# A nanobody against a DUF4177 domain-containing protein

The target was a DUF4177 domain-containing protein from Chitinophagaceae.

Target sequence: MEFKVVPFTAQITRNDTSTTVAHQMQTIIDDNVNQGWEYIRMDSVETAIAADQGCFGIGAQPAFVTTYNVLVFKK

Starting nanobody: QVQLVESGGGLVQAGGSLRLSCAASGIIFVKFLMAWYRQDPGKQRALVARINIIGEAFYDDSVKGRFTISRDNAKNTVHLQMNSLKPEDTAVYYCNARNTVTREDYWGQGTQVTVSS

Computed backbone of the complex, before any changes:
């Protein structure tokens, strides 16, 4: 048994709705199902992003936490 | 107005390489499925390679391991790297963009690839 995990970020504009998101997710699921993968679930992963000190302190960025979404498949 | 402009075709000897490029305008590129098709005289266009919105690539069996599709969302371009070319790869190659919601297809004018023995 093998698992596959792929990132998913919907690509939308202000005029889009949740239907656009669903269609984008559906295309990725179909692509992988057509390759023999079974879709299991989407997971949301809390992700800590380390601080960036920049160049001589210029452009420094603080640490923060965000969420990345992944799709999980199995064969 | 949607435009897809192909470039990079030409004449090459068998075993050689070509890199096809397609520049897209008039669309929100990150929303589109991108593909390369080929057309032989008197036949329907056939899928060669496609790349989805997250960058997963899919190939016709005849080109697996020889061709690589890629997309550059910052430049609104899709590429087909064609290695180990064979005379049977000779065809007109078309760039395709498909809207993920409406399923509408847009096509370029095509670029000729000719592989000589």
């Amino acid at each position: 048994m093998e698992f596959k995990v792929v990132p998913f970020t919907a690509q939308i504009t202000r005029n889009d709705t949740s239907t656009t998101v669903a269609h984008q997710m559906q295309t990725i699921i179909d692509d992988n199902v057509n390759q023999g993968w079974e879709y299991i679930r989407m997971d949301s992963v809390e992700t800590a992003i380390a601080a960036d000190q920049g160049c001589f302190g210029i452009g420094a960025q603080p640490a923060f936490v965000t969420t990345y979404n992944v799709l999980v498949f199995k064969k | 107005q949607v435009q897809l402009v192909e470039s990079g075709g030409g004449l090459v000897q068998a075993g050689g390489s070509l890199r096809l490029s397609c520049a897209a305008s008039g669309i929100i590129f990150v929303k589109f499925l991108m593909a390369w098709y080929r057309q032989d005289p008197g036949k329907q266009r056939a899928l060669v390679a496609r790349i989805n919105i997250i960058g997963e690539a899919f190939y016709d069996d005849s080109v697996k391991g020889r061709f690589t599709i890629s997309r550059d969302n910052a430049k609104n371009t899709v590429h087909l790297q064609m290695n180990s070319l064979k005379p049977e790869d000779t065809a007109v190659y078309y760039c395709n963009a498909r809207n993920t919601v409406t399923r509408e297809d847009y096509w370029g004018q095509g670029t000729q690839v000719t592989v000589s023995s």

All structures here were modeled, so every effect on binding is a prediction rather than a measurement.

## CDR1 and neighboring CDR2

The first candidate put glutamate in place of binder Ile28 and methionine in place of Ile53 (numbered sequentially, not by an antibody scheme). Ile28, in CDR1, grazed target Thr13, while Ile53, in CDR2, rested on target Gln24. The pair was likely detrimental to binding relative to the starting design. No reliable pose emerged, and neither change could be blamed alone.

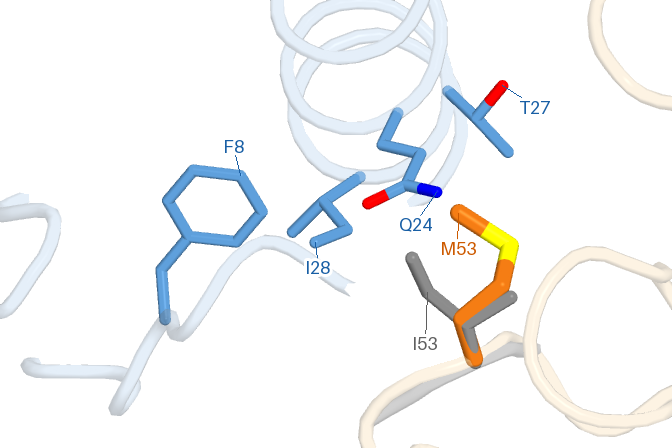
Methionine in place of Ile53 near target Phe8, Gln24, Thr27 and Ile28, with the old side chain gray, the new one orange and target residues blue. The close-ups each come from a single predicted structure, whose polar contacts are dashed; some don't hold up in repeat predictions, and the text doesn't count them.

Next came alanine in place of Val30, which lay against target Gln11, and leucine in place of Ile53, the partner of target Gln24. Binding was expected to decrease relative to the running best, still the starting design. The binder's placement became uncertain, perhaps because two nonpolar contacts were reshaped at once.

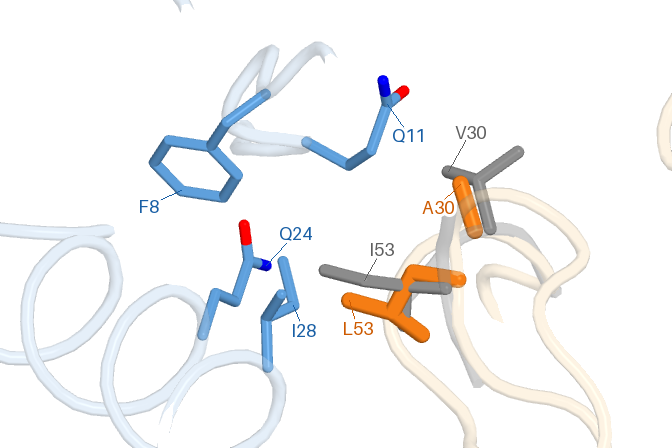
Leucine in place of Ile53 and alanine in place of Val30, overlaid on the earlier pose, with target Phe8, Gln11, Gln24 and Ile28.

Asparagine was tried in place of CDR1's Leu33, which only brushed target Thr27. The predicted effect was roughly neutral, and the running best stayed. Asparagine touched Thr27 just as lightly, suggesting that this position did not need a hydrophobic side chain.

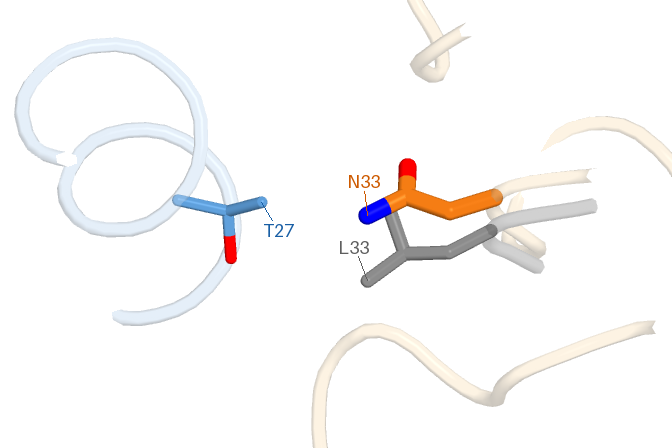
Asparagine in place of Leu33, with target Thr27.

## CDR2 around target Asp31

Glutamine went in place of Phe58, whose ring lay against Asp31 and Gln35 of the target helix. This was likely very detrimental to binding, and no dependable pose was found. A flexible amide probably could not replace the ring's broad packing surface.

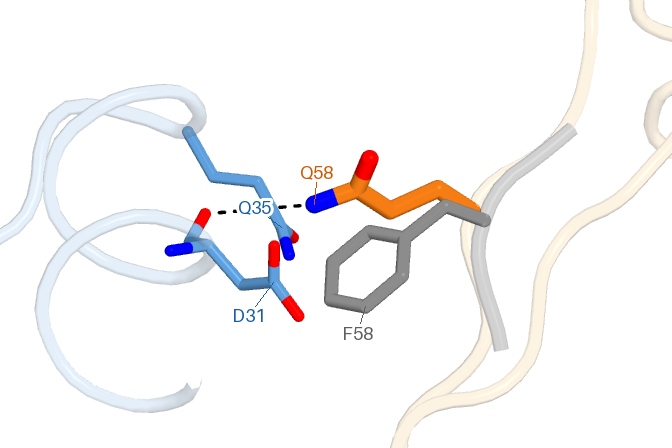
Glutamine in place of Phe58, with target Asp31 and Gln35.

With histidine in place of Arg50, which formed a salt bridge to target Asp31, binding was expected to increase. This candidate became the running best. His50 both hydrogen-bonded to Asp31 and packed against it, so a compact polar ring may have fitted there better than a long charged chain.

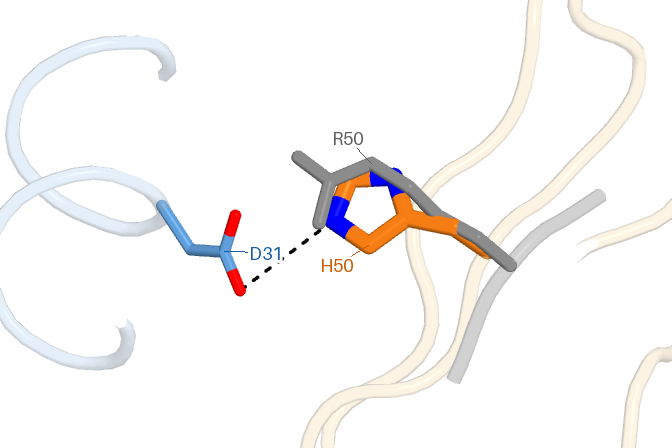
Histidine in place of Arg50, with target Asp31.

## The target's helix and the loop around Asp16

On the His50 design, isoleucine was put in place of Thr100, a CDR3 residue resting on target Thr27. The predicted effect was strongly unfavorable, and the complex could not be placed with confidence. Isoleucine kept threonine's branching but added bulk and removed the hydroxyl, either of which might have mattered.

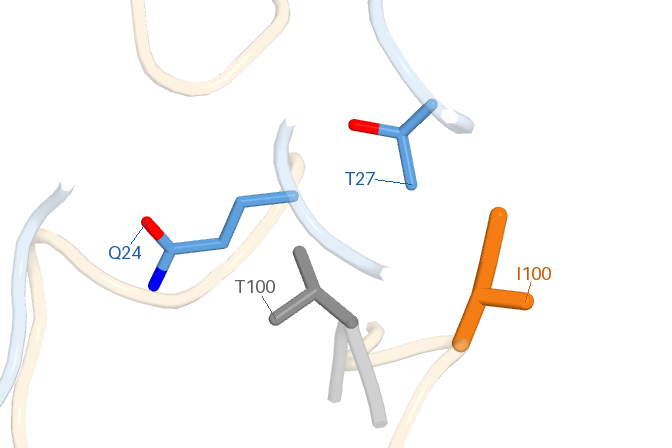
Isoleucine in place of Thr100, overlaid on the earlier pose, with target Gln24 and Thr27.

Another candidate carried histidine in place of Lys31. This CDR1 lysine packed against target Gln11 and Ile12, hydrogen-bonded to Thr13 and formed a salt bridge with Asp16. The change was likely highly detrimental to binding, and it left the pose unresolved. Shorter and mostly uncharged, histidine was presumably a poor partner for Asp16.

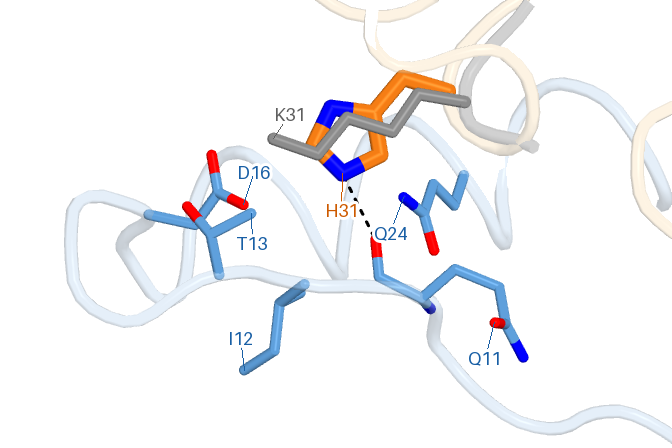
Histidine in place of Lys31, with target Gln11, Ile12, Thr13, Asp16 and Gln24.

Arginine in place of that same Lys31 was combined with tryptophan in place of Glu56, a CDR2 residue that made a salt bridge to target Lys4 and a hydrogen bond to target Asn32. Binding was expected to fall sharply, and no trustworthy pose appeared. Tryptophan could not preserve the salt bridge, although arginine may also have contributed.

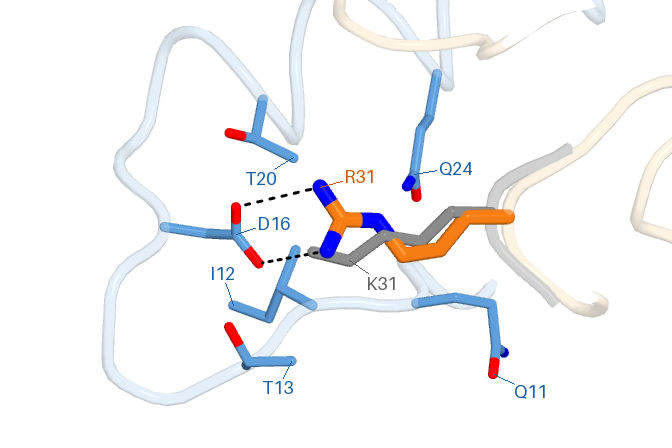
Arginine in place of Lys31, with target Gln11, Ile12, Thr13, Asp16, Thr20 and Gln24.

Arginine in place of Lys31, the partner of target Asp16, was then paired with leucine in place of CDR3's Arg103, which had no lasting target contact. The predicted effect was strongly unfavorable, again without a settled pose. Arginine's larger head group may have fitted poorly, or losing Arg103 may have disturbed CDR3.

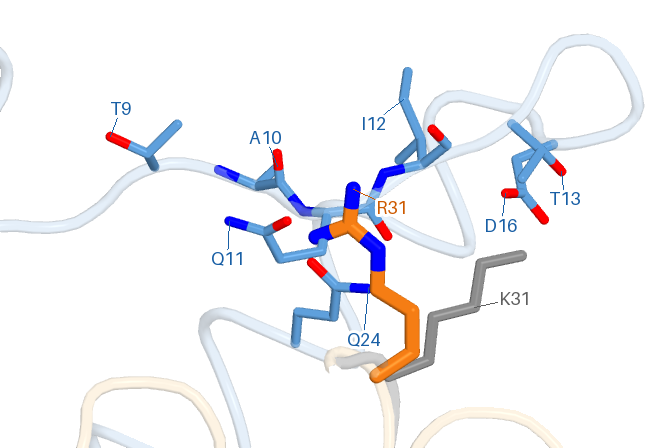
Arginine in place of Lys31, overlaid on the earlier pose, with target Thr9, Ala10, Gln11, Ile12, Thr13, Asp16 and Gln24.

## Packing along the helix and strand

Methionine in place of Ile53 was now tested alone. In the running best, this isoleucine lay against target Gln24 and Ile28. The change was likely detrimental to binding. Methionine kept Gln24 but traded target Ile28 for Thr27. Elsewhere, the backbone of binder Thr100 gained a hydrogen bond to target His23, while binder Lys31 lost its bond to Thr13 and binder Leu33 its packing on Thr27. Isoleucine's shape apparently suited this stretch of helix better.

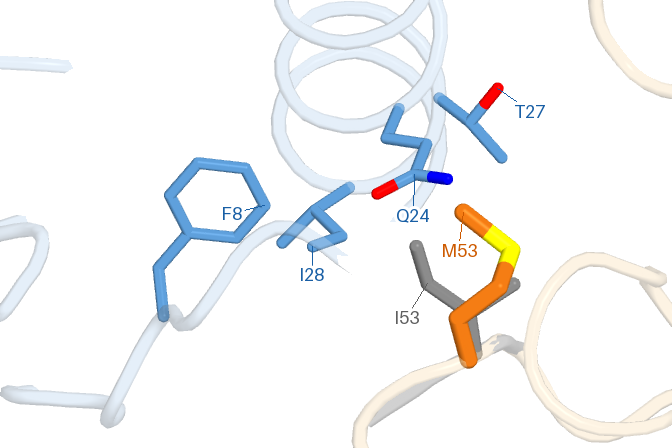
Methionine in place of Ile53, with target Phe8, Gln24, Thr27 and Ile28.

Leucine was tried in place of CDR2's Ile54, which nestled against target Val6, Phe8 and Ile28, where strand and helix met. Binding was expected to drop steeply, and the model gave no firm pose. Since leucine is an isomer of isoleucine, this hydrophobic patch seemed to select for shape.

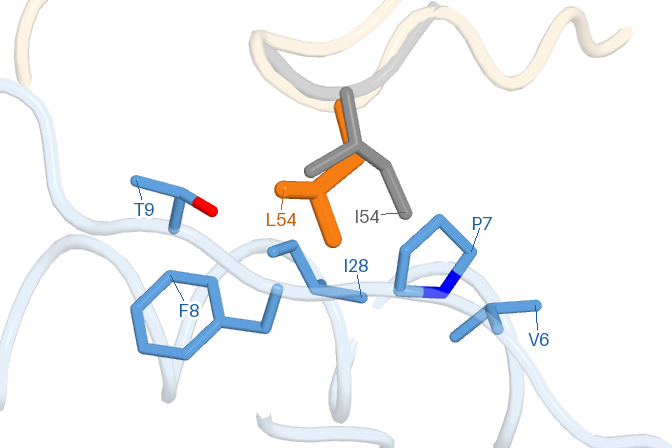
Leucine in place of Ile54, overlaid on the earlier pose, with target Val6, Pro7, Phe8, Thr9 and Ile28.

For alanine in place of Thr100, the residue resting on target Thr27, the predicted effect was strongly unfavorable. The binder shifted, alanine merely skimmed target His23, Gln24 and Thr27, and binder Lys31 lost its hydrogen bond to Thr13. With both larger and smaller nonpolar replacements faring badly, threonine's size, its hydroxyl or both appeared important.

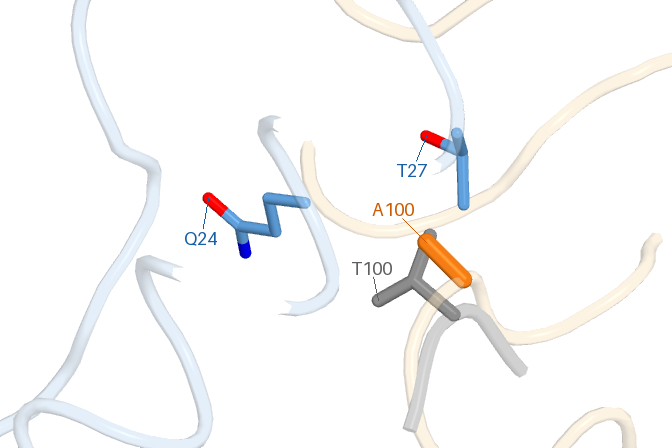
Alanine in place of Thr100, with target Gln24 and Thr27.

Leucine went in place of Asn99, a CDR3 residue with no persistent target contact. This was likely very detrimental to binding, and no credible pose formed. The contacts did not explain it, though a small polar residue might have helped shape CDR3.

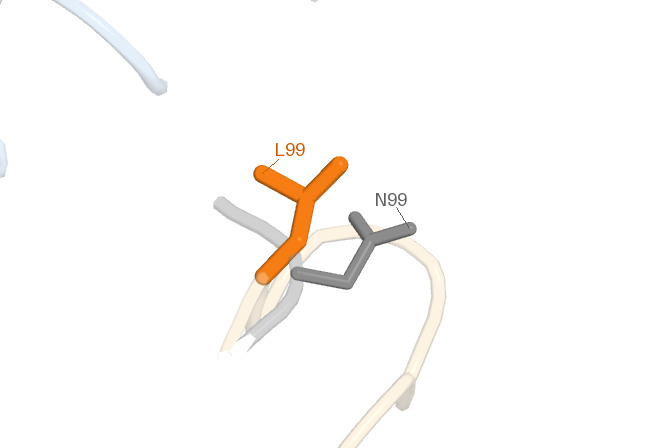
Leucine in place of Asn99, overlaid on the earlier pose, with no target residue near enough to draw.

Threonine was put in place of Leu33, which in the His50 design packed against target Thr27. Binding was expected to increase, and this became the running best. Thr33 made only glancing contact with Thr27, as asparagine had, so the contacts left the gain unexplained.

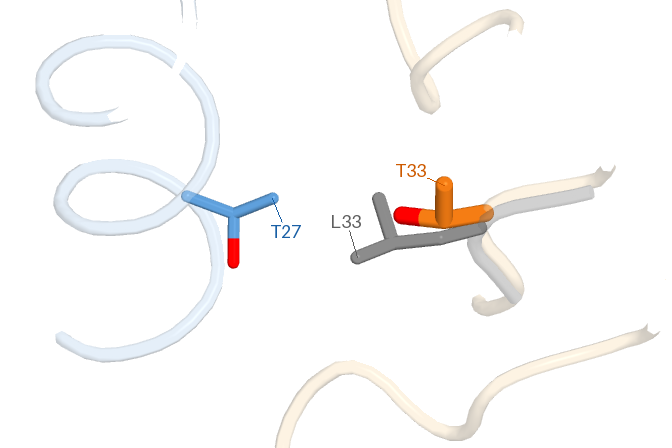
Threonine in place of Leu33, with target Thr27.

## CDR3 at the helix and CDR2 at the hydrophobic patch

The design with Thr33 and His50 received arginine in place of Ile54 and isoleucine in place of Val101. Ile54 sat against target Val6, Phe8 and Ile28, and CDR3's Val101 against target Thr20 and His23. The predicted effect was strongly unfavorable, with no convincing pose. A charge in the hydrophobic patch was a plausible cause, but the changes were not separated.

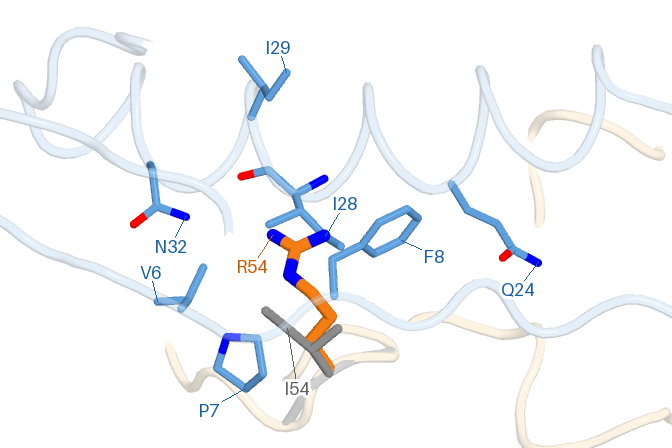
Arginine in place of Ile54, overlaid on the earlier pose, with target Val6, Pro7, Phe8, Gln24, Ile28, Ile29 and Asn32.

Aspartate was introduced in place of both Asn99, which had no stable target contact, and Val101, which packed on target Thr20 and His23. The pair was likely beneficial for binding and was carried forward. Asp99 likewise made no steady contact. Asp101 hydrogen-bonded to Thr20 and His23, packed against Thr20 and added a backbone hydrogen bond to His23. Binder Lys31 settled against target Gln11 but lost its contacts with Ile12 and Thr13. The new bonds may have outweighed repulsion between Asp101 and nearby target Asp16, although neither aspartate was tested alone.

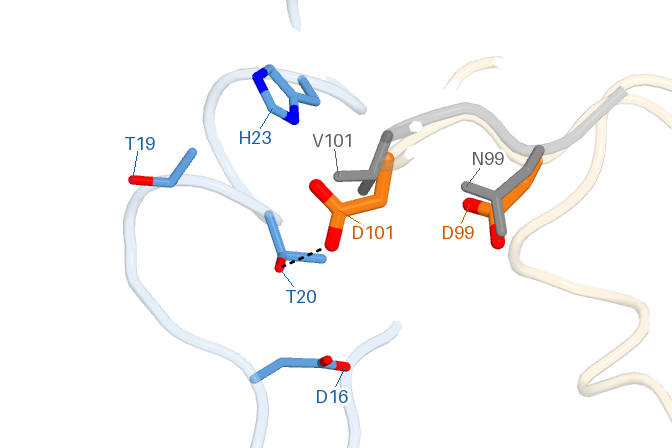
Aspartate in place of Val101 and Asn99, with target Asp16, Thr19, Thr20 and His23.

On this running best, serine in place of binder Ile28, which grazed target Thr13, accompanied valine in place of Ile53, which touched target Gln24 and Ile28. Binding was expected to decrease. Serine held no steady contact, and valine retained only target Ile28, perhaps being too short to reach Gln24.

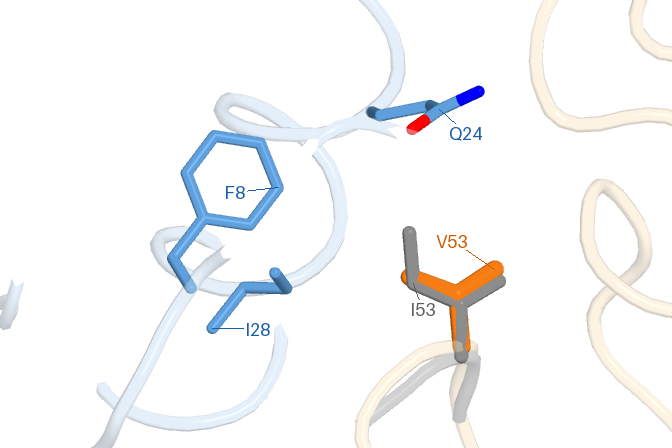
Valine in place of Ile53, with target Phe8, Gln24 and Ile28.

Valine in place of Ile53, the partner of target Gln24 and Ile28, was also combined with arginine in place of Lys31, which packed on target Gln11 and paired with Asp16. The predicted effect was unfavorable. Arginine preserved both of lysine's contacts, while valine again lost Gln24. That recurring loss made valine the likelier cause, without establishing it.

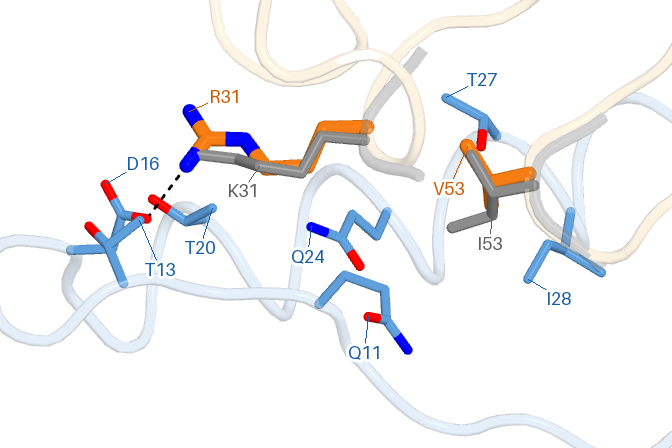
Arginine in place of Lys31 and valine in place of Ile53, with target Gln11, Thr13, Asp16, Thr20, Gln24, Thr27 and Ile28.

## What this target wants from a binder

The best design overall carried Thr33, His50, Asp99 and Asp101. It had a confidently modeled interface and was predicted to bind far better than the starting nanobody.

Its sequence: QVQLVESGGGLVQAGGSLRLSCAASGIIFVKFTMAWYRQDPGKQRALVAHINIIGEAFYDDSVKGRFTISRDNAKNTVHLQMNSLKPEDTAVYYCNARDTDTREDYWGQGTQVTVSS

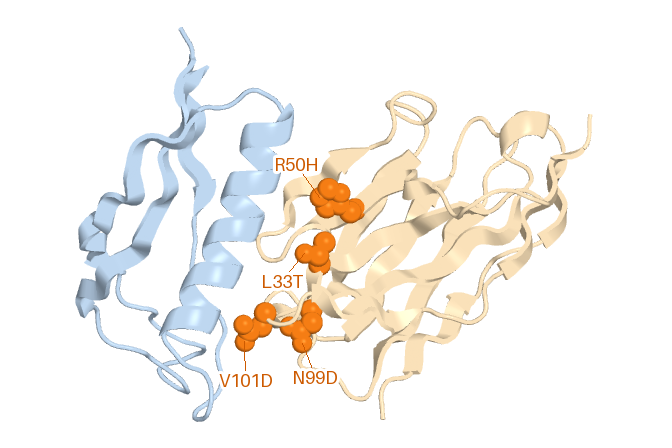
The whole final complex, with the target pale blue, the binder pale orange and side chains that differ from the start as orange spheres.

The predictions favored closely fitted packing in CDR2: binder Ile53 against target Gln24 and Ile28, Ile54 against Val6, Phe8 and Ile28, and an aromatic ring at position 58 against Asp31 and Gln35. They also favored polar partners along the target helix, with binder His50 at Asp31, Thr100 at Thr27 and Asp101, introduced alongside Asp99, at Thr20 and His23. Threonine was preferred at binder position 33 despite little contact.

Two salt bridges persisted, from binder Lys31 to target Asp16 and from binder Glu56 to target Lys4. So did binder Val30's packing on Gln11 and binder Asn52's hydrogen bond to Asp31.

The predictions argued against removing those salt bridges, placing nonpolar residues at binder positions 99 or 100, or exchanging Ile53 and Ile54, even for similar hydrophobic side chains.